# Mutating a two-helix minibinder against a Tumebacillus LysM protein

The starting design is a 71-residue minibinder made of two helices joined by a short loop. Its target is a LysM domain-containing protein from Tumebacillus, possibly one domain of the full protein.

Target sequence: MQPRSMVMAVLTAILLLVTSGHPASEAEQATPALPAPTLTVAQAANQTPPLVEHTVQTGDTLYALAGRYNTTIEHIVNRNPDVNPDNLKVGAVLRVPTNTVIKAKSREELAQTADKMVLSSSGEPNLYSRKMPCKLTAYTNSFASTGKHPGDPGYGVTASGRLAKEGLTIAIDPSVIPMHSVVYIPGIGVRYAEDTGGAVIGNHIDVFYNDDHYAQTFGVKDNVTVYILEEGPKGES

Starting design: MKKEDKKLLIKILKDYEQGMENIESVRDEFYENAEGDEELQEEILEKFELIEKEQIEVTEIQLKLFIKKIQ

Predicted complex (target, then binder):
């Protein structure tokens, strides 16, 4: 919070200075809404947790079921007043609160949210050089992505000579997006054009991640409008 | 400073303020839903700290470009 607190204080002071002499601070331009996340904690929190119907199997105990569904024996019993907690009948249907589903969904939503939550309600920055539709993919330093193993010369080194870094690096086609360009990708954030690849041609951006599993589940995202905030120096590749 | 430039600066700063408020609201909702799971709660705080950093970074670039525009 410390860096945000300092920036917030500075930005707030600048805003107060600018608006103090101009009553039209409520200017006719509306603040655009952030792009809606696919799934939010607010949506999950506003739903009554679903009751999973669990059919008792041989060997089931309330203790094991409480652990499985990340709930308590007390919560299960409270939802099933007709069940004898000391003698579960095989074939009986229990109504089990699904705290485990909420927690698992929250981890998945957290991972997706980290890629989607940056800036203003429209997702369109106020100042940029140009915008363009792009296909998005993801890559890592793995052999499958780069053809290199740890310890190989140039392992993890981008075309710019910098190390690939999650949260910073993208690979681009330099004939379309100059090297060192600063790119805003709605739903992902600000990235830097530091890398290239033989398969990254045209309106294609390959986003660097550390984790192979996440990069594999990223998939292909077509027709994403991206914004070149600042063009890289001309003539660099 | 021109009237259009004042409006643009105000919009940049208001977008930042609104963006940070949205991030904080969603973070708090994730955190509340993770009650009883301290490891998940810490993971939530760490992830949203990164999101806040990215919001700050975008805003810094917007202000940099704004300064260039009015020079």
């Amino acid at each position: 919070m410390q860096p945000r607190s300092m920036v917030m204080a500075v930005l707030t002071a600048i805003l107060l200075l600018v608006t103090s002499g101009h009553p039209a601070s409520e200017a006719e331009q509306a603040t655009p809404a952030l792009p809606a996340p696919t799934l939010t904690v607010a949506q999950a929190a506003n739903q009554t947790p679903p009751l999973v119907e669990h059919t008792v199997q041989t060997g089931d105990t309330l203790y094991a079921l409480a652990g499985r569904y990340n709930t308590t024996i007390e919560h299960i019993v409270n939802r099933n007043p007709d069940v004898n907690p000391d003698n579960l009948k095989v074939g009986a249907v229990l109504r089990v609160p699904t705290n485990t589903v909420i927690k698992a969904k929250s981890r998945e939503e957290l991972a997706q949210t980290a890629d989607k939550m940056v800036l203003s309600s429209s997702g369109e920055p106020n100042l940029y050089s140009r915008k363009m539709p792009c296909k998005l993919t993801a890559y890592t330093n793995s052999f499958a992505s780069t053809g290199k193993h740890p310890g190989d010369p140039g392992y993890g080194v981008t075309a710019s000579g910098r190390l690939a870094k999650e949260g910073l690096t993208i690979a681009i086609d330099p004939s379309v997006i100059p090297m060192h360009s600063v790119v805003y990708i709605p739903g992902i954030g600000v990235r830097y054009a530091e890398d290239t690849g033989g398969a990254v041609i045209g309106n294609h951006i390959d986003v660097f991640y550390n984790d192979d599993h996440y990069a594999q589940t990223f998939g292909v995202k077509d027709n994403v409008t991206v914004y070149i905030l600042e063009e890289g120096p001309k003539g660099e590749s | 400073m021109k009237k259009e430039d004042k409006k643009l600066l105000i919009k940049i700063l208001k977008d930042y303020e609104q963006g940070m408020e949205n991030i904080e609201s969603v973070r708090d909702e994730f955190y509340e839903n993770a009650e009883g799971d301290e490891e998940l709660q810490e993971e939530i705080l760490e992830k949203f700290e990164l999101i806040e950093k990215e919001q700050i970074e975008v805003t810094e670039i917007q202000l940099k470009l704004f300064i260039k525009k009015i020079q």

All structures and binding outcomes here are computed, and none is measured.

Binder helix 1 lies against the target's hydrophobic N-terminal stretch and hydrogen-bonds to target N126 through K11 and D15. Both binder helices meet the target helix carrying R107, L110 and M117. Helix 2 continues across the target strands bearing Y184, V190 and L229, ending with salt bridges from binder K64 and K68 to target E230.

## Variant 1: L13P, E29D, F66R

In helix 1, L13 rests against target L11, I14 and L15, while E29 has no lasting partner. F66, in helix 2, grazes target L127. If I had to sum up the predicted effect in a word, it'd be worse, and by a wide margin.

The variant cannot be placed reliably on the target. Proline disrupts helical hydrogen bonding, making L13P a plausible culprit, but the mutations are not tested separately. The starting design remains the running best.

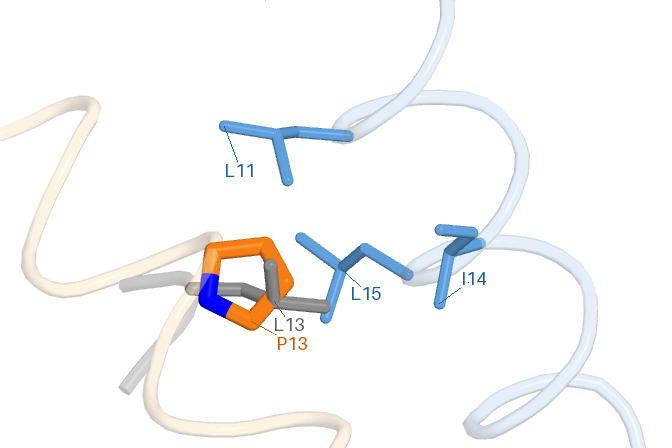
L13P is superimposed near target L11, I14 and L15, with the old side chain gray, the new one orange and target residues blue. These views use one predicted model apiece and draw its polar contacts as dashes; the description keeps to bonds found in a majority of the models.

## Variant 2: E57L

E57 sits in helix 2 without a consistent target contact. Predicted affinity after E57L stands above that of the running best.

The new leucine meets target V190, and as the binder repositions, its E54 gains a hydrogen bond to that residue's backbone. A nonpolar side chain probably covers this hydrophobic strand surface better than a carboxylate, which is costly to remove from water. E57L is carried forward.

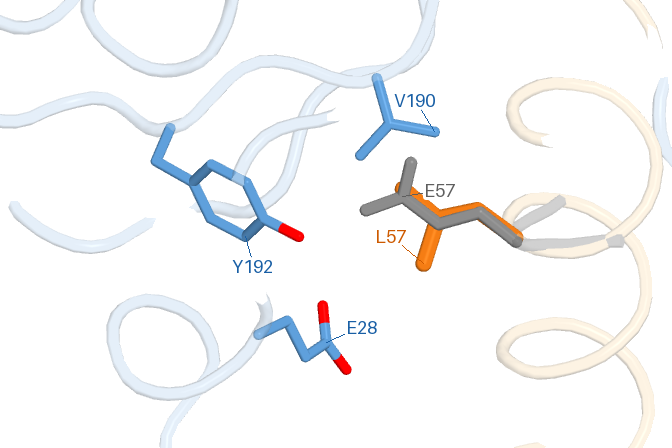
E57L is shown with target E28, V190 and Y192.

## Variant 3: E60Q

E60, further along helix 2, also lacks a regular partner. E60Q — predicted call: no real difference.

The glutamine only brushes target P23, suggesting that the charge here matters little. The running best keeps E60.

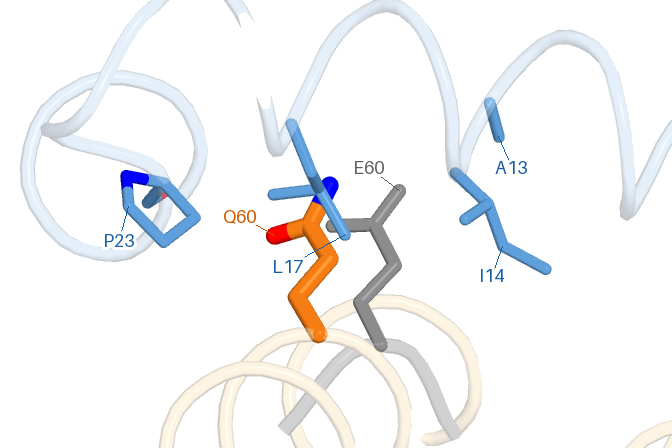
E60Q is shown with target A13, I14, L17 and P23.

## Variant 4: L63F

L63, in helix 2, makes glancing contact with target I14. In a word, the computed effect of L63F is neutral.

The ring reaches target L11, and the adjusted pose adds a salt bridge between binder D37 and target K103. These new contacts bring no clear predicted gain, and leucine stays.

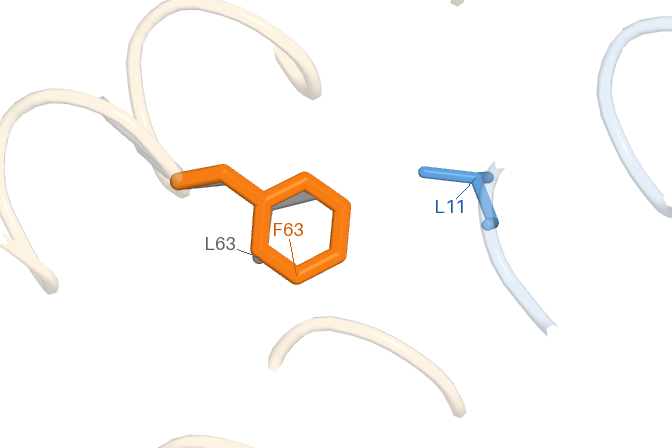
L63F is shown beside target L11.

## Variant 5: L13F, L57G, K64F

L13 of helix 1 touches target L11. In helix 2, L57 covers target V190 and K64 pairs with target E230. Modelled affinity after these mutations stands far below that of the running best.

No dependable complex emerges. Glycine removes a hydrophobic contact and tends to weaken helices, F64 cannot form a salt bridge, and F13 may crowd its neighbors. Any of these could contribute, and all are dropped.

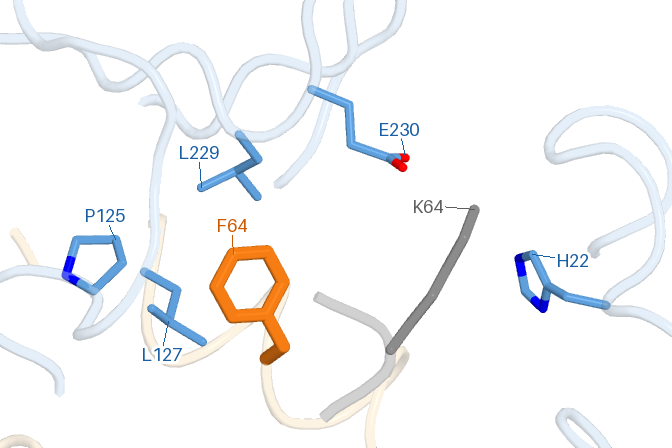
K64F is superimposed near target H22, P125, L127, L229 and E230.

## Variant 6: D15N

D15, in helix 1, hydrogen-bonds to N126 in a target loop. D15N — predicted call: much worse.

The asparagine only skims target E124 and N126, and binder K11 loses its own hydrogen bond to N126. Since the side chain is nearly unchanged in size, the carboxylate seems to be what matters, perhaps as a stronger acceptor that also helps position K11. D15 is retained.

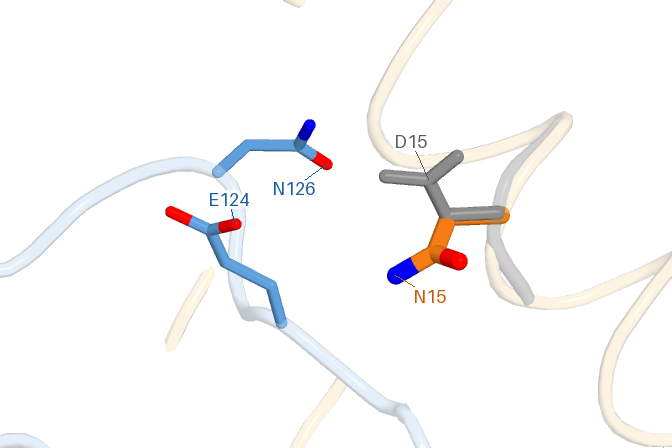
D15N is shown with target E124 and N126.

## Variant 7: I23V, E54N, V58F

I23 of helix 1 lightly touches target V118. In helix 2, E54 bonds to the backbone of target V190 and forms a salt bridge with target R191, while V58 leans on target Y184. My one-word summary of the prediction is better.

V23 has no regular partner. N54 gives up the salt bridge but hydrogen-bonds to the backbones of target G167 and V190, fitting against G189. F58 spans target P125, Y184 and V190. As the binder resettles, its K47 pairs with target E166 and its L57 reaches target Y192, while its K68 parts from target E230.

An amide that can both donate and accept hydrogen bonds plausibly suits exposed backbone, and a ring can cover more hydrophobic surface than valine. The credit cannot be divided among the mutations, and all three enter the running best.

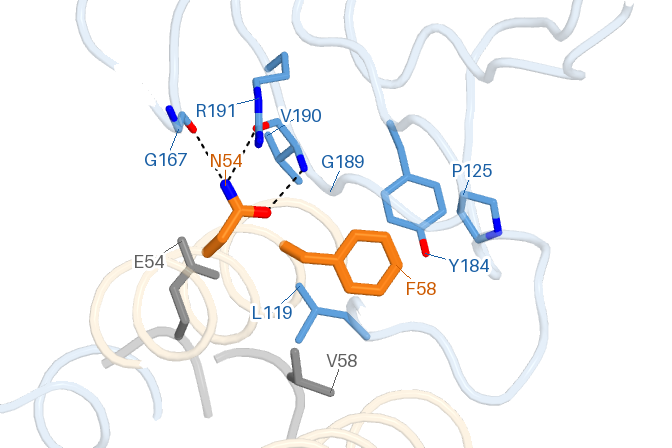
E54N and V58F are shown with target L119, P125, G167, Y184, G189, V190 and R191.

## Variant 8: V26T

V26, in helix 1, lies against target M117. Expected affinity after V26T is about level with that of the running best.

Threonine keeps that contact, probably because it shares valine's branched shape and the site tolerates a hydroxyl. The mutation is not kept.

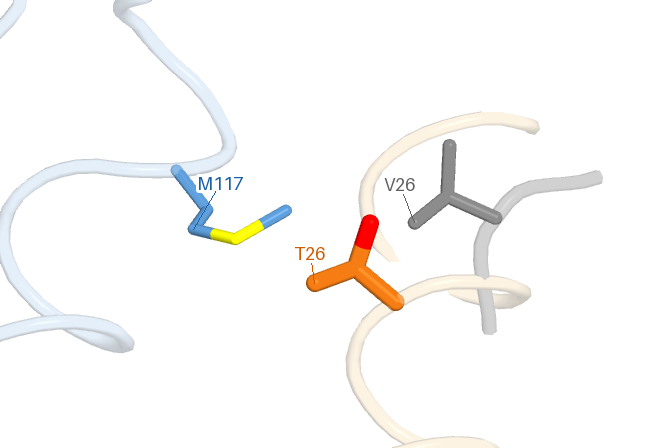
V26T is shown beside target M117.

## Variant 9: D15E

This mutation lengthens the helix 1 aspartate that bonds to target N126. D15E — computed call: about the same.

Glutamate preserves the hydrogen bond. Taken with D15N, this suggests that the negative charge matters more than the exact length. The running best keeps aspartate.

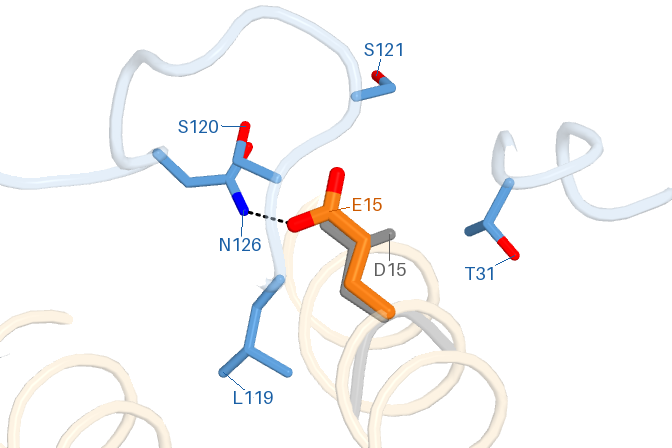
D15E is shown with target T31, L119, S120, S121 and N126.

## Variant 10: Y16F

Y16, in helix 1, sits against target V7. If I had to sum up the prediction for Y16F in a word, it'd be neutral.

The phenylalanine touches target V7, M8 and L11, but binder L63 slips away from target V10 and I14. The hydroxyl appears dispensable, and gains and losses may cancel. Y16 stays.

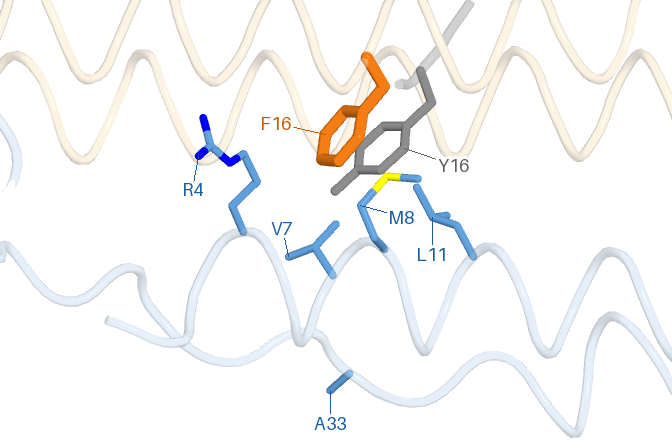
Y16F is shown with target R4, V7, M8, L11 and A33.

## Variant 11: N54W

N54, in helix 2, bonds to the backbones of target G167 and V190. Predicted affinity after N54W stands far below that of the running best.

Tryptophan contacts target G167, L168 and V190, but the backbone hydrogen bonds disappear. Binder Q55 also leaves target L119, and binder L57 leaves target V190. Although neighboring residues find other contacts, the bulky ring probably displaces a close polar fit that nonpolar contact cannot replace. N54 is retained.

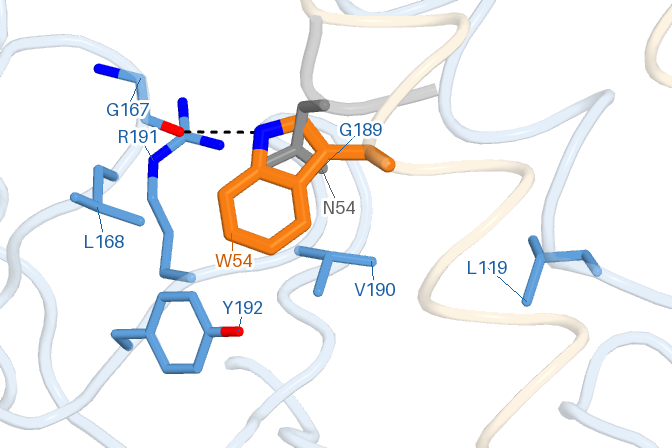
N54W is shown with target L119, G167, L168, G189, V190, R191 and Y192.

## Variant 12: V23I, E24A, N33G

All three positions are in helix 1, where V23 and E24 lack regular partners and N33 touches target K105. The trio — predicted call: no real difference.

I23 and A24 remain unengaged, and G33 grazes target I102. Restoring isoleucine with no evident cost hints that positions 54 and 58 mattered more in variant 7, though the accompanying mutations leave this uncertain. The running best is unchanged.

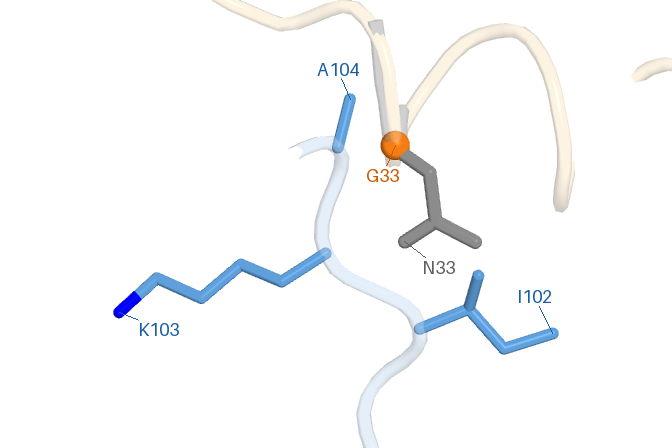
N33G is shown with target I102, K103 and A104.

## Variant 13: Q41Y, L65V, I70V

In helix 2, Q41 and I70 have no persistent target contacts, while L65 lies against target L127 and E230. In a word, the modelled result is worse, and greatly so.

The binder has no reliable placement. L65V shortens a contacting side chain and substitutes a poorer helix former, so it is a reasonable suspect, but an unproven one. None of these mutations is kept.

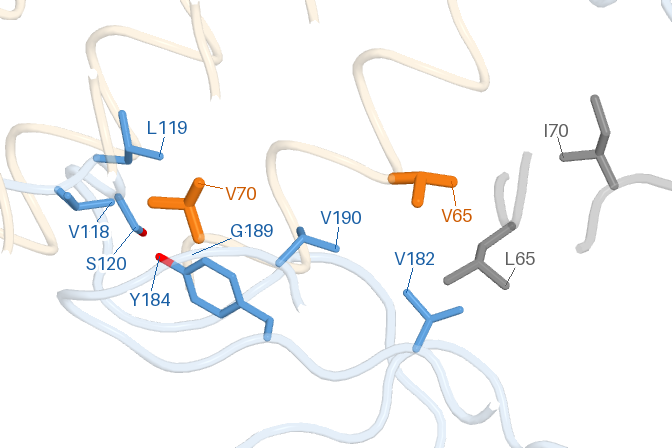
L65V and I70V are superimposed, with target V118, L119, S120, V182, Y184, G189 and V190 drawn.

## Variant 14: E24H

E24, in helix 1, has no settled partner on the target. Computed affinity after E24H is roughly level with that of the running best.

Histidine finds no partner either, as expected of a position facing solvent. E24 stays.

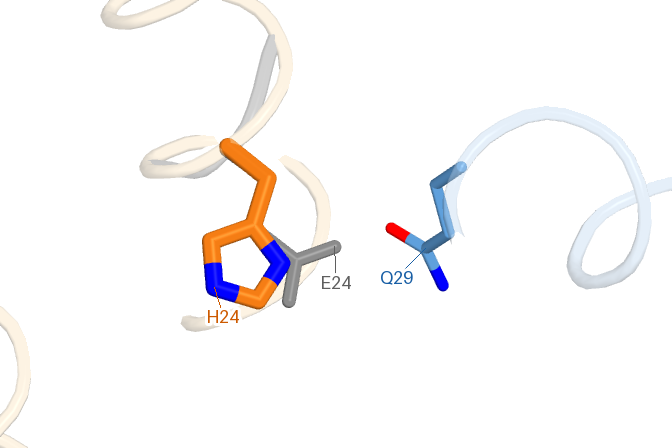
E24H is shown with target Q29.

## Variant 15: I61F, Q62N, L65F

In helix 2, I61 touches target L229, Q62 bonds to the backbones of target N126 and L127, and L65 meets target L127 and E230. This set — predicted call: much worse.

No trustworthy pose is found. The rings may overfill the interface, and asparagine may be too short to reach the loop backbone. L65 is also mutated in variant 13, but neither variant isolates its role. The set is discarded.

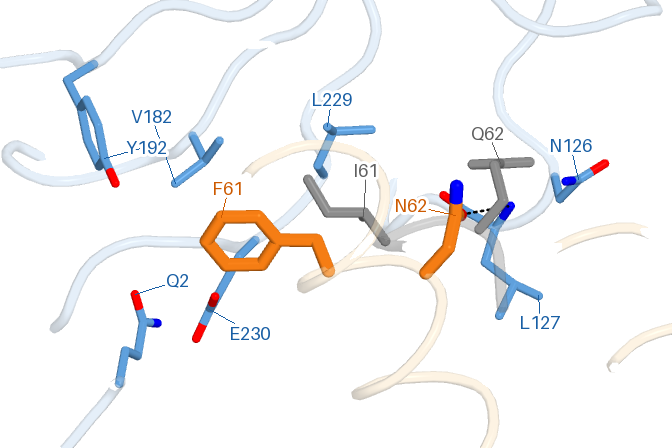
I61F and Q62N are shown with target Q2, N126, L127, V182, Y192, L229 and E230.

## Variant 16: F30V

F30, in helix 1, covers target E109, L110 and T113. Summed up in a word, the predicted effect of F30V is neutral.

Valine holds only target L110, while binder F58 reaches target L229 and binder K68 regains target E230. Either the ring contributes little or these distant contacts compensate. F30 remains.

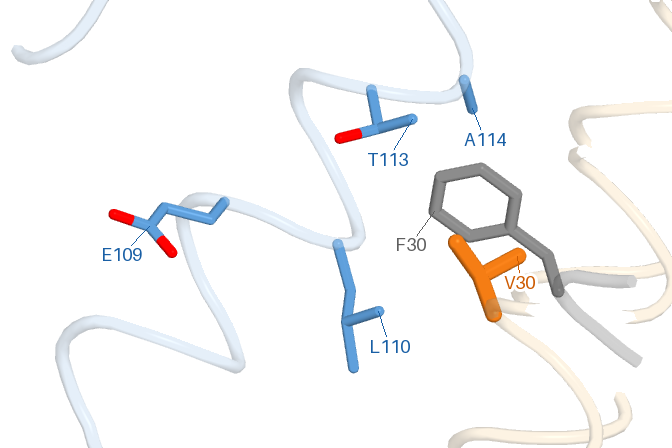
F30V is shown with target E109, L110, T113 and A114.

## Variant 17: L63F

In the current running best, L63 of helix 2 contacts target V10 and I14. Expected affinity after L63F stands about level with that of the running best.

The ring keeps only target I14. As in variant 4, either hydrophobic side chain seems to serve, and leucine stays.

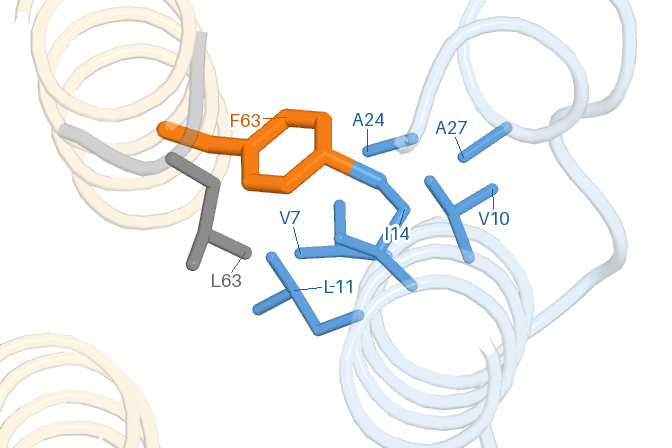
L63F is shown with target V7, V10, L11, I14, A24 and A27.

## Variant 18: E17I

E17, in helix 1, makes no sustained target contact. E17I — computed call: no real difference.

Isoleucine makes none either. Unlike the leucine at position 57, it apparently has no target surface to cover, and it is not adopted.

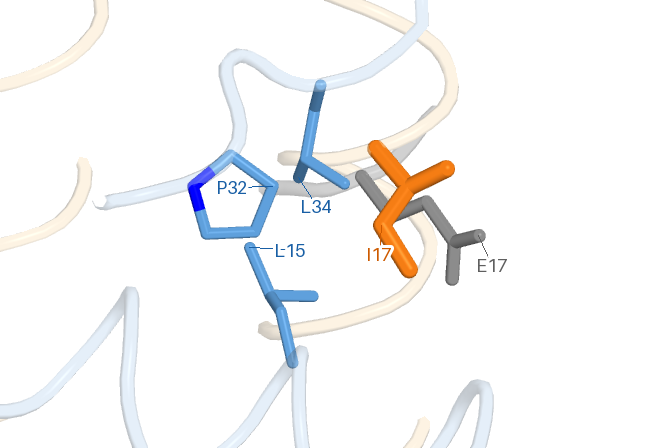
E17I is shown with target L15, P32 and L34.

## The overall best design

The best design is variant 7, which carries I23V, E54N, E57L and V58F. It is predicted to bind far better than the starting design, with a confidently modelled interface.

Final sequence: MKKEDKKLLIKILKDYEQGMENVESVRDEFYENAEGDEELQEEILEKFELIEKNQILFTEIQLKLFIKKIQ

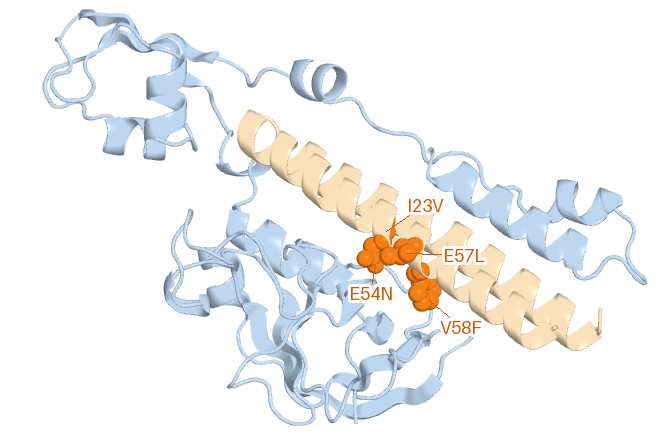
The whole final complex shows the target in pale blue, the binder in pale orange and the side chains that differ from the start as orange spheres.

## What this target wants from a binder

The predictions favor hydrophobic cover from helix 2 over target Y184, V190 and Y192. Leucine at binder position 57 helps on its own, and phenylalanine at 58 belongs to a favorable combination. Beside them, position 54 suits a compact polar side chain such as asparagine, able to bond to the target backbone. At binder position 15, the predictions favor aspartate or glutamate facing target N126.

Binder L13, I61, Q62, K64 and L65 look worth preserving for their hydrophobic contacts, backbone hydrogen bonds and salt bridge, although they are only mutated in groups. Binder positions 16, 26, 30, 60 and 63 tolerate the substitutions tried, and unengaged positions 17 and 24 show no predicted gain.

The predictions argue against a neutral amide at position 15 and a bulky ring at 54. More tentatively, they discourage proline or glycine in the middle of the binding helices, and changes in side-chain size where helix 2 meets target L127, L229 and E230.